Scientist: The target is a CARD domain-containing protein from Neogobius melanostomus.

Target sequence: MAGNLDKLRVEFVEGITTGVLNQLMDDLLAEGVLNPGEKDHILEKHTIRADRARDLFDTVRKKGNTSIKIMMERLQTRDPALYNHLMPQ

Starting minibinder: MKARIYRKARRLRRRAKERPPKVRRKLERMLDDLERKLAAARTAAEESALSVALFEMELYWTYNKHAN

Here is the predicted structure of the unmutated complex.
């Protein structure tokens, strides 16, 4: 399982755009997966999209597979093309 | 909630048909077990746990082609 998340992480970081990343963080705040302090930290610590995406993924991963599942469900809504690339149907 | 989980399980079962018979049978057994539990599930918590289990199966089969 852990190695599978590492592969997902690479593809997530490579494919996510800044706009979708911002939408995703707001969705995860609304779901309670991410708190405002964590969002602020991600945005303040990094200026580069890929670094922000990595930090977001790692922050959510630490909270368990339920949280990763929620994030992927929100991604399916926000960027269905990327989602289908990550999780082929 | 159950309907969505059943739909995802059907999708994963279709993907299994593209695998060698031994691997296909293993995935089908795992999906049969999950669907049995889903039919018996009586709470949202039980359904949520099965949804997470299905997500874990999907990750495994997507990123670990040689595991089985």
């Amino acid at each position: 399982m852990a190695g599978n998340l590492d592969k997902l992480r690479v593809e997530f970081v490579e494919g996510i755009t800044t706009g979708v990343l911002n939408q995703l963080m707001d969705d995860l705040l609304a779901e309670g997966v991410l708190n405002p302090g964590e969002k602020d930290h991600i945005l303040e610590k990094h200026t580069i999209r890929a670094d922000r995406a990595r930090d977001l993924f790692d922050t959510v991963r630490k909270k368990g597979n339920t949280s990763i599942k929620i994030m992927m469900e929100r991604l399916q809504t926000r960027d269905p093309a990327l989602y289908n690339h990550l999780m082929p149907q | 909630m159950k309907a969505r989980i059943y739909r995802k399980a059907r999708r994963l079962r279709r993907r299994a048909k593209e695998r060698p018979p031994k691997v296909r049978r293993k995935l089908e057994r795992m999906l049969d077990d999950l669907e049995r539990k889903l039919a018996a599930a009586r709470t949202a918590a039980e359904e949520s746990a099965l949804s997470v289990a299905l997500f874990e199966m999907e990750l495994y089969w997507t990123y670990n082609k040689h595991a089985n």

All the structures and binding outcomes we discuss are model predictions, not measurements.

What does E56R/L59M, in the binder's third helix, do?

Colleague: It brings a large predicted loss. In the starting design, our template, Glu56 hydrogen-bonds to target Asn65 and touches Met1, while Leu59 lies against target Met1 and Met87. The mutant cannot be placed reliably. Reversing the charge or replacing a branched side chain with a flexible one could each be responsible.

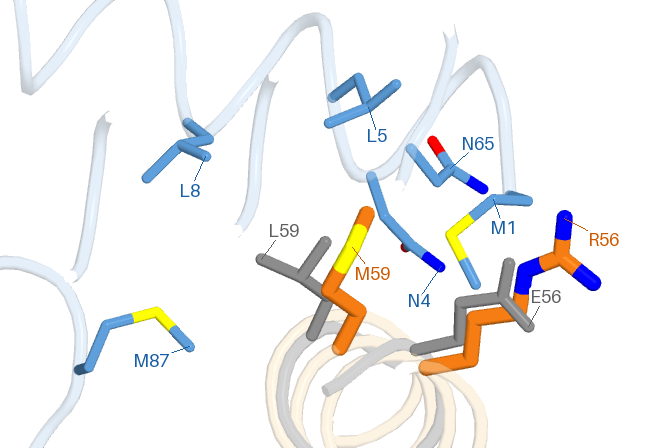
E56R/L59M overlaid on the template's pose, with old side chains gray, new ones orange and target residues, including Met1, Asn65 and Met87, blue. Dashes in these pictures mark polar contacts in a single prediction; a bond that most other predictions lack is treated as absent in the text.

Scientist: What about T62V, further along that helix?

Colleague: Computed binding goes down. Binder Thr62 only grazes target Leu86 and Pro88, whereas valine, with a methyl in place of the hydroxyl, rests against Pro88. That closer contact doesn't explain the loss.

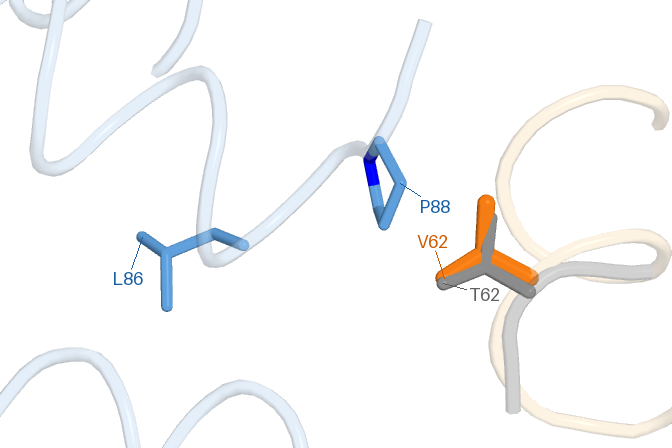
T62V beside target Leu86 and Pro88.

Scientist: And E58F/Y63W?

Colleague: Predicted affinity falls sharply, and no dependable pose emerges. In the template, Glu58 leans on target Met87, while Tyr63 sits against target Asn4, Lys7 and Leu8 and hydrogen-bonds to the Leu86 backbone. Tryptophan lacks tyrosine's hydroxyl, and both swaps add bulk that may not fit.

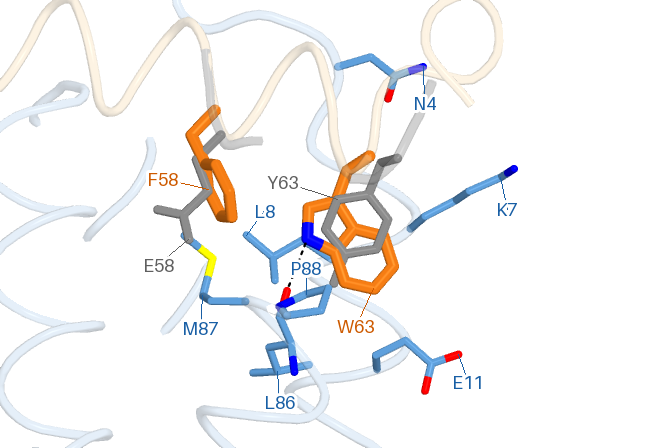
E58F/Y63W with target residues including Asn4, Lys7, Leu8, Leu86 and Met87.

Scientist: How does L59A/Y60F fare?

Colleague: It scores far below the template, with its position on the target unresolved. Alanine removes most of the side chain that reaches target Met1 and Met87. Binder Tyr60 merely brushes target Asn4, so I suspect L59A more, though the pair doesn't separate them.

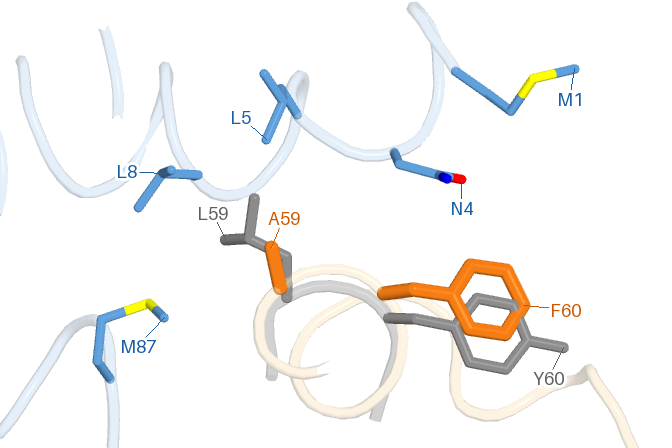
L59A/Y60F near target Met1, Asn4, Leu5, Leu8 and Met87.

Scientist: What happens with V52T, earlier in the third helix?

Colleague: That is a predicted gain, and it becomes the template. Threonine has much the same shape as valine and keeps the packing against target Asn65 and Thr66, while adding hydrogen bonds to Thr66 and Lys69. A hydroxyl seems to suit this polar patch. Binder Leu59 also picks up target Leu5.

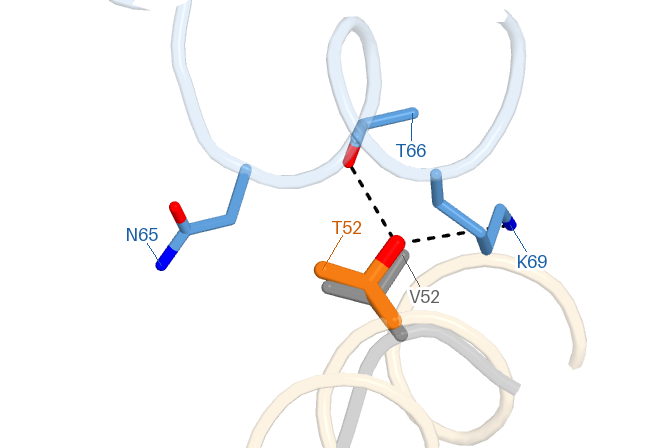
V52T with target Asn65, Thr66 and Lys69.

Scientist: And R15K/N64Y, in the first helix and the loop after the third?

Colleague: It underperforms in silico. Lys15 keeps arginine's hydrogen bond to the target's Pro88 backbone and touches Gln89, but Tyr64 gives up asparagine's faint contact with target Asn4. The backbone of binder Tyr63 also loses its hydrogen bond to target Lys7, which may contribute.

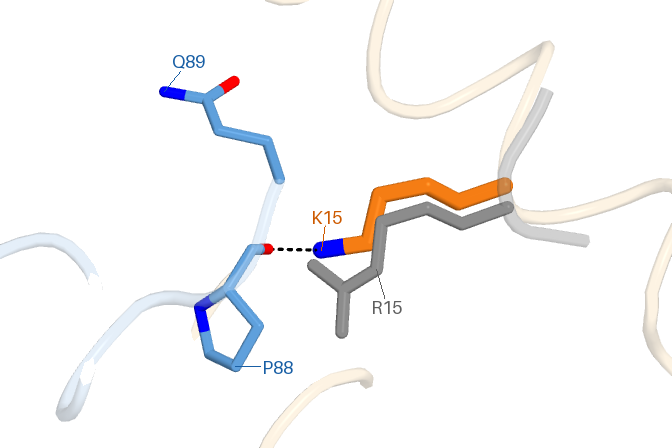
R15K beside target Pro88 and Gln89.

Scientist: What does S48D do in the third helix?

Colleague: Computed binding is essentially unchanged, so the template stays. Serine and aspartate both just skim target Lys69. The negative charge might be expected to attract that lysine, but no salt bridge appears.

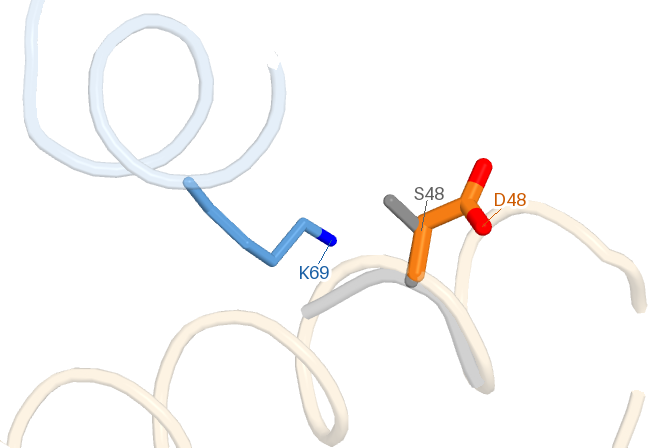
S48D near target Lys69.

Scientist: How about L59S?

Colleague: Predicted affinity falls. Leucine nestles against target Leu5 and Met87, whereas the small, polar serine scarcely reaches Asn4 and Met87. Lost hydrophobic packing is the likely cost. Binder Asn64 moves against target Asn4, but binder Tyr63 loses its backbone bond to target Lys7.

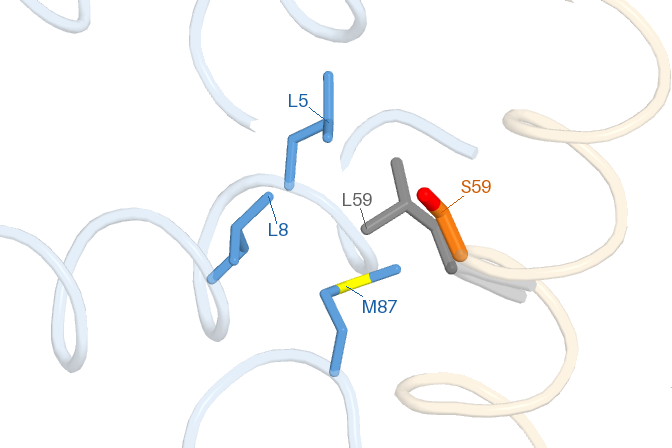
L59S with target Leu5, Leu8 and Met87.

Scientist: And the combination F55E/L59S?

Colleague: The predicted loss is large, with no trustworthy pose. The template's Phe55 lies across target Ile68, Lys69, Met72 and Met87, a mostly nonpolar surface. Since L59S alone costs less, putting a carboxylate in place of that ring probably does further damage.

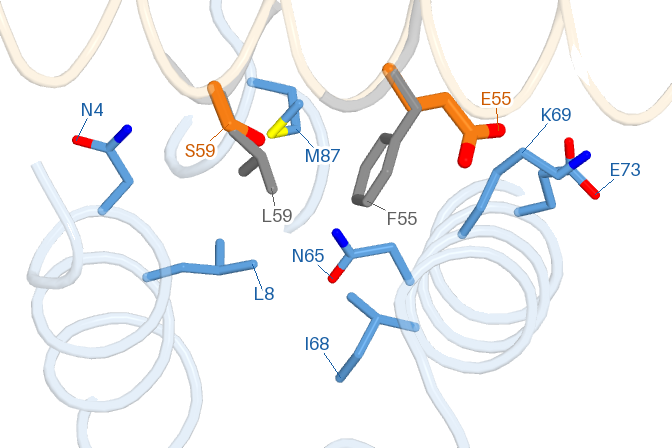
F55E/L59S overlaid on the template's pose near target Leu8, Ile68, Lys69 and Met87.

Scientist: What about R4E/S48D, in the first and third helices?

Colleague: It scores below the template. Binder position 4 makes no lasting target contact either way, and Asp48 still skims target Lys69. Binder Lys8 gains a salt bridge to target Glu73, but binder Glu58 and Leu59 lose target Met87 and Leu5, respectively, and Tyr63 loses its backbone bond to target Lys7. S48D alone is neutral, which suggests an indirect effect of R4E.

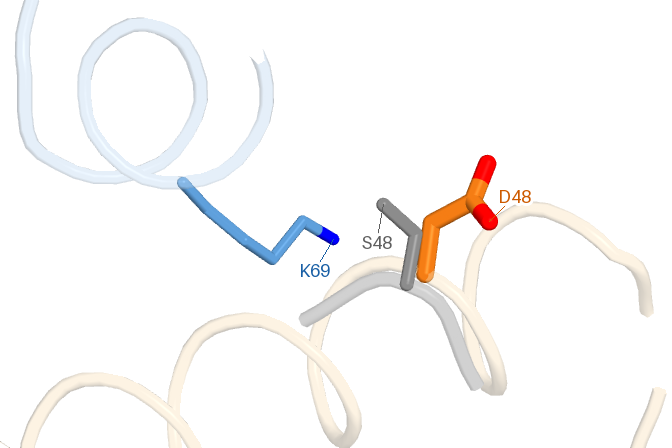
S48D and target Lys69.

Scientist: How does R11S/N64V turn out?

Colleague: Computed binding drops. Arg11, in the binder's first helix, hydrogen-bonds to target Gln89, which the shorter serine hardly reaches. Val64 brushes target Asn4 much as asparagine does, and binder Leu59 loses target Leu5. The missing hydrogen bond is a plausible cause, but neither swap is isolated.

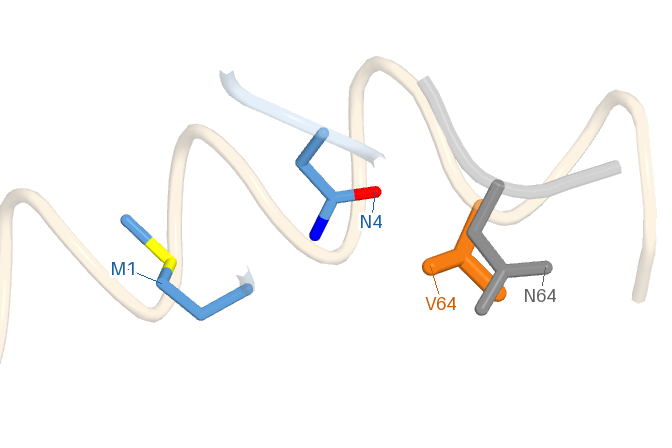
N64V near target Met1 and Asn4.

Scientist: And Y60N/Y63M?

Colleague: It underperforms badly in silico, despite new contacts that include a hydrogen bond from Asn60 to target Asn4. Met63 retains tyrosine's contacts with target Asn4, Lys7 and Leu8, but not the hydrogen bond to the Leu86 backbone. Binder Thr52 also loses its packing against target Thr66. The ring and hydroxyl of Tyr63 may matter, though Y60N could share the blame.

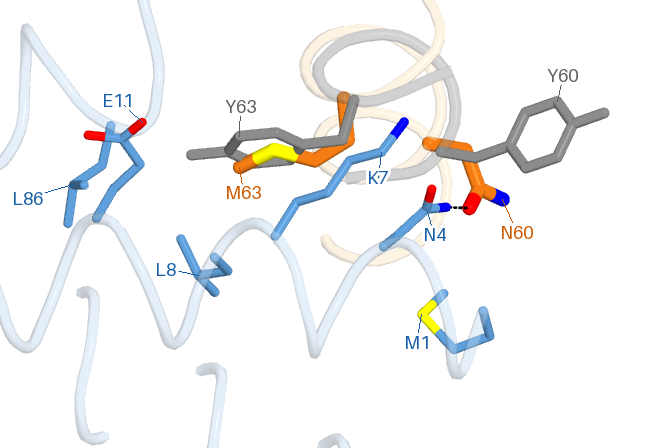
Y60N/Y63M with target residues including Asn4, Lys7, Leu8 and Leu86.

Scientist: What comes of L27A/T62V?

Colleague: Predicted affinity holds about level, and the template is kept. Position 27, in the binder's second helix, has no stable target contact with either residue. Val62 again rests on target Pro88, while binder Leu59 loses target Leu5. These contacts don't explain why T62V costs something alone in the starting design, yet this pair is tolerated.

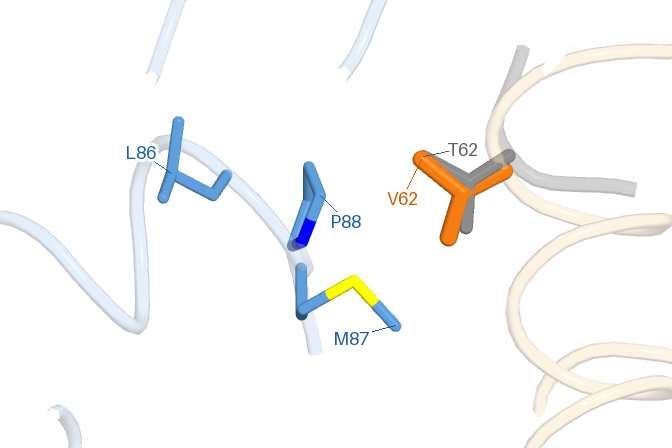
T62V beside target Leu86, Met87 and Pro88.

Scientist: What does E56H/L59E do?

Colleague: Computed binding goes down steeply, and the mutant has no convincing placement. The swaps replace the glutamate that hydrogen-bonds to target Asn65 and put a charge where leucine meets target Leu5 and Met87. Burying a carboxylate among such nonpolar residues is usually costly, although either swap could contribute.

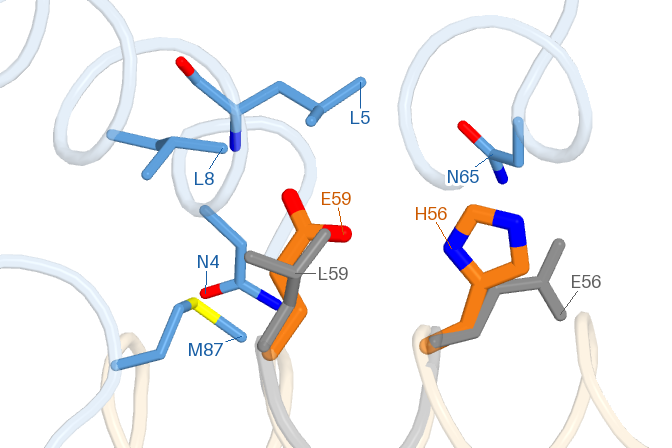
E56H/L59E overlaid on the template's pose near target Leu5, Leu8, Asn65 and Met87.

Scientist: And E56D/E58K?

Colleague: That gives a predicted loss. Asp56 keeps the hydrogen bond to target Asn65 and adds contact with Met1, while Lys58 leans on target Met87 as glutamate does. The contacts offer no clear reason, so the shorter reach at 56 and the reversed charge at 58 both remain candidates.

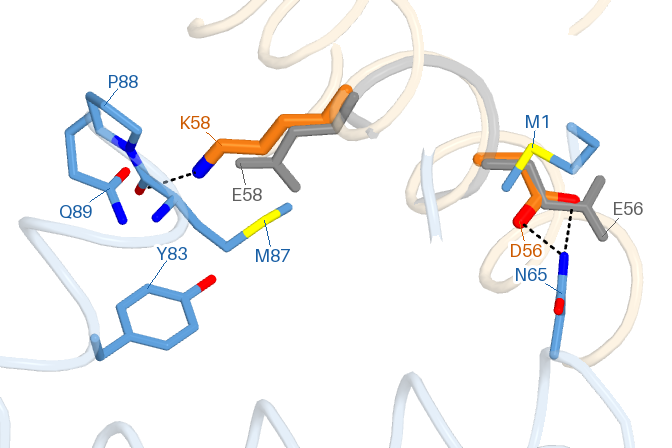
E56D/E58K with target residues including Met1, Asn65 and Met87.

Scientist: How about R15P/F55K?

Colleague: It scores far below the template and cannot be positioned with confidence. Proline removes the side chain that bonds to the target's Pro88 backbone and may distort the binder's first helix. Lysine brings a charge to where Phe55 covers target Ile68, Met72 and Met87, beside the positive Lys69. Either could be disruptive.

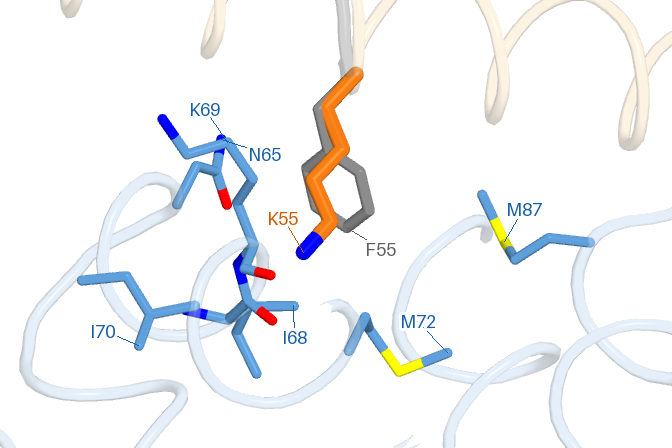
F55K overlaid on the template's pose near target Ile68, Lys69, Met72 and Met87.

Scientist: What happens with R15N/Y60L?

Colleague: Predicted affinity falls. Asn15 hydrogen-bonds to target Gln89 instead of the Pro88 backbone, and Leu60, like tyrosine, only grazes target Asn4. Binder Thr62 gains packing against target Pro88, but binder Tyr63 loses its backbone bond to target Lys7. The helix end may sit less well.

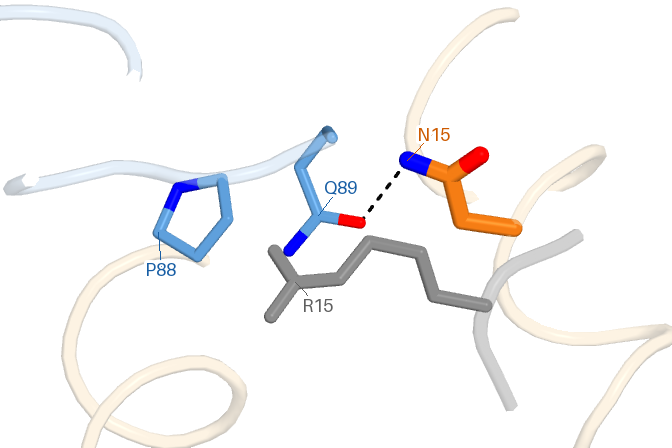
R15N beside target Pro88 and Gln89.

Scientist: And E47L/E58H, both in the third helix?

Colleague: It strongly outperforms the template in silico and takes its place. His58 keeps the packing against target Met87 and adds a hydrogen bond to the Pro88 backbone. Histidine can donate to a backbone carbonyl, which a charged glutamate cannot. Binder Leu59 and Thr62 also gain packing against target Asn4 and Pro88, respectively. Position 47 has no persistent target contact before or after, but leucine could affect the helix itself, so the credit belongs to the pair.

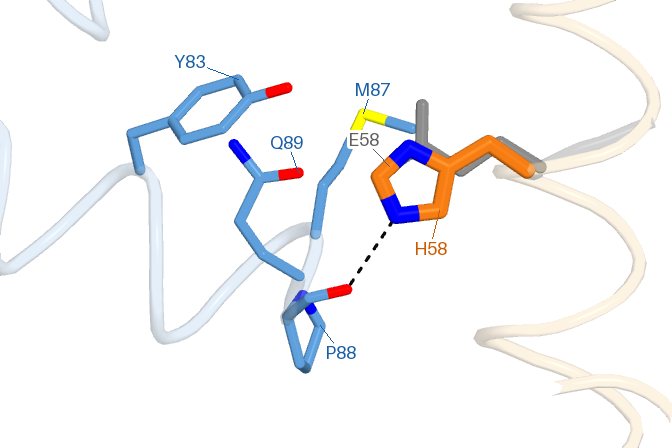
E58H with target Tyr83, Met87, Pro88 and Gln89.

Scientist: Which design is best overall?

Colleague: The one carrying E47L/V52T/E58H. Its computed binding is far above that of the starting design, and its interface is predicted with confidence.

Final sequence: MKARIYRKARRLRRRAKERPPKVRRKLERMLDDLERKLAAARTAAELSALSTALFEMHLYWTYNKHAN

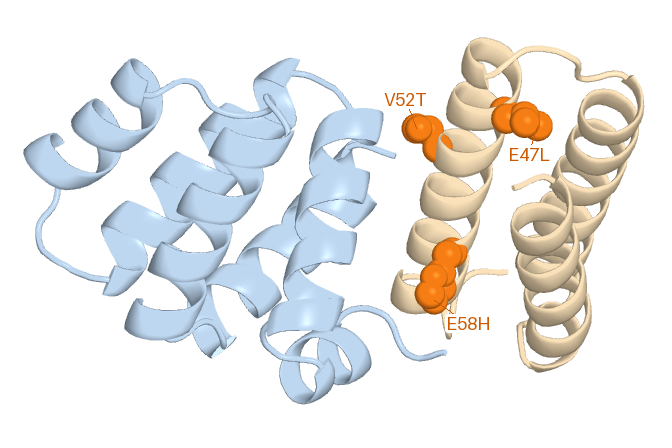
The final complex, with the target pale blue, the binder pale orange and the E47L/V52T/E58H side chains as orange spheres.

Scientist: So what does this target want from a binder?

Colleague: The predictions favor a helix with a nonpolar center and hydrogen-bonding groups around it. In the center, binder Phe55 covers target Ile68, Lys69, Met72 and Met87, and binder Leu59 meets target Asn4, Leu5, Leu8 and Met87.

Around them, the favored binder residues are a small hydroxyl-bearing threonine at 52 for target Thr66, glutamate at 56 for target Asn65, and tyrosine at 63, which packs against the target's N-terminal helix and bonds to its Leu86 backbone. Histidine at 58, favored together with Leu47, supplies a donor for the target's Pro88 backbone. The binder's arginines at 11 and 15, near the target's tail, look worth keeping, though the evidence comes only from paired swaps, as it does for Glu56 and Tyr63.

The predictions argue against a charge at binder position 55 and against small or charged side chains at 59. They also caution against adding contacts for their own sake, since a mutant can gain some at the edge and still lose predicted affinity.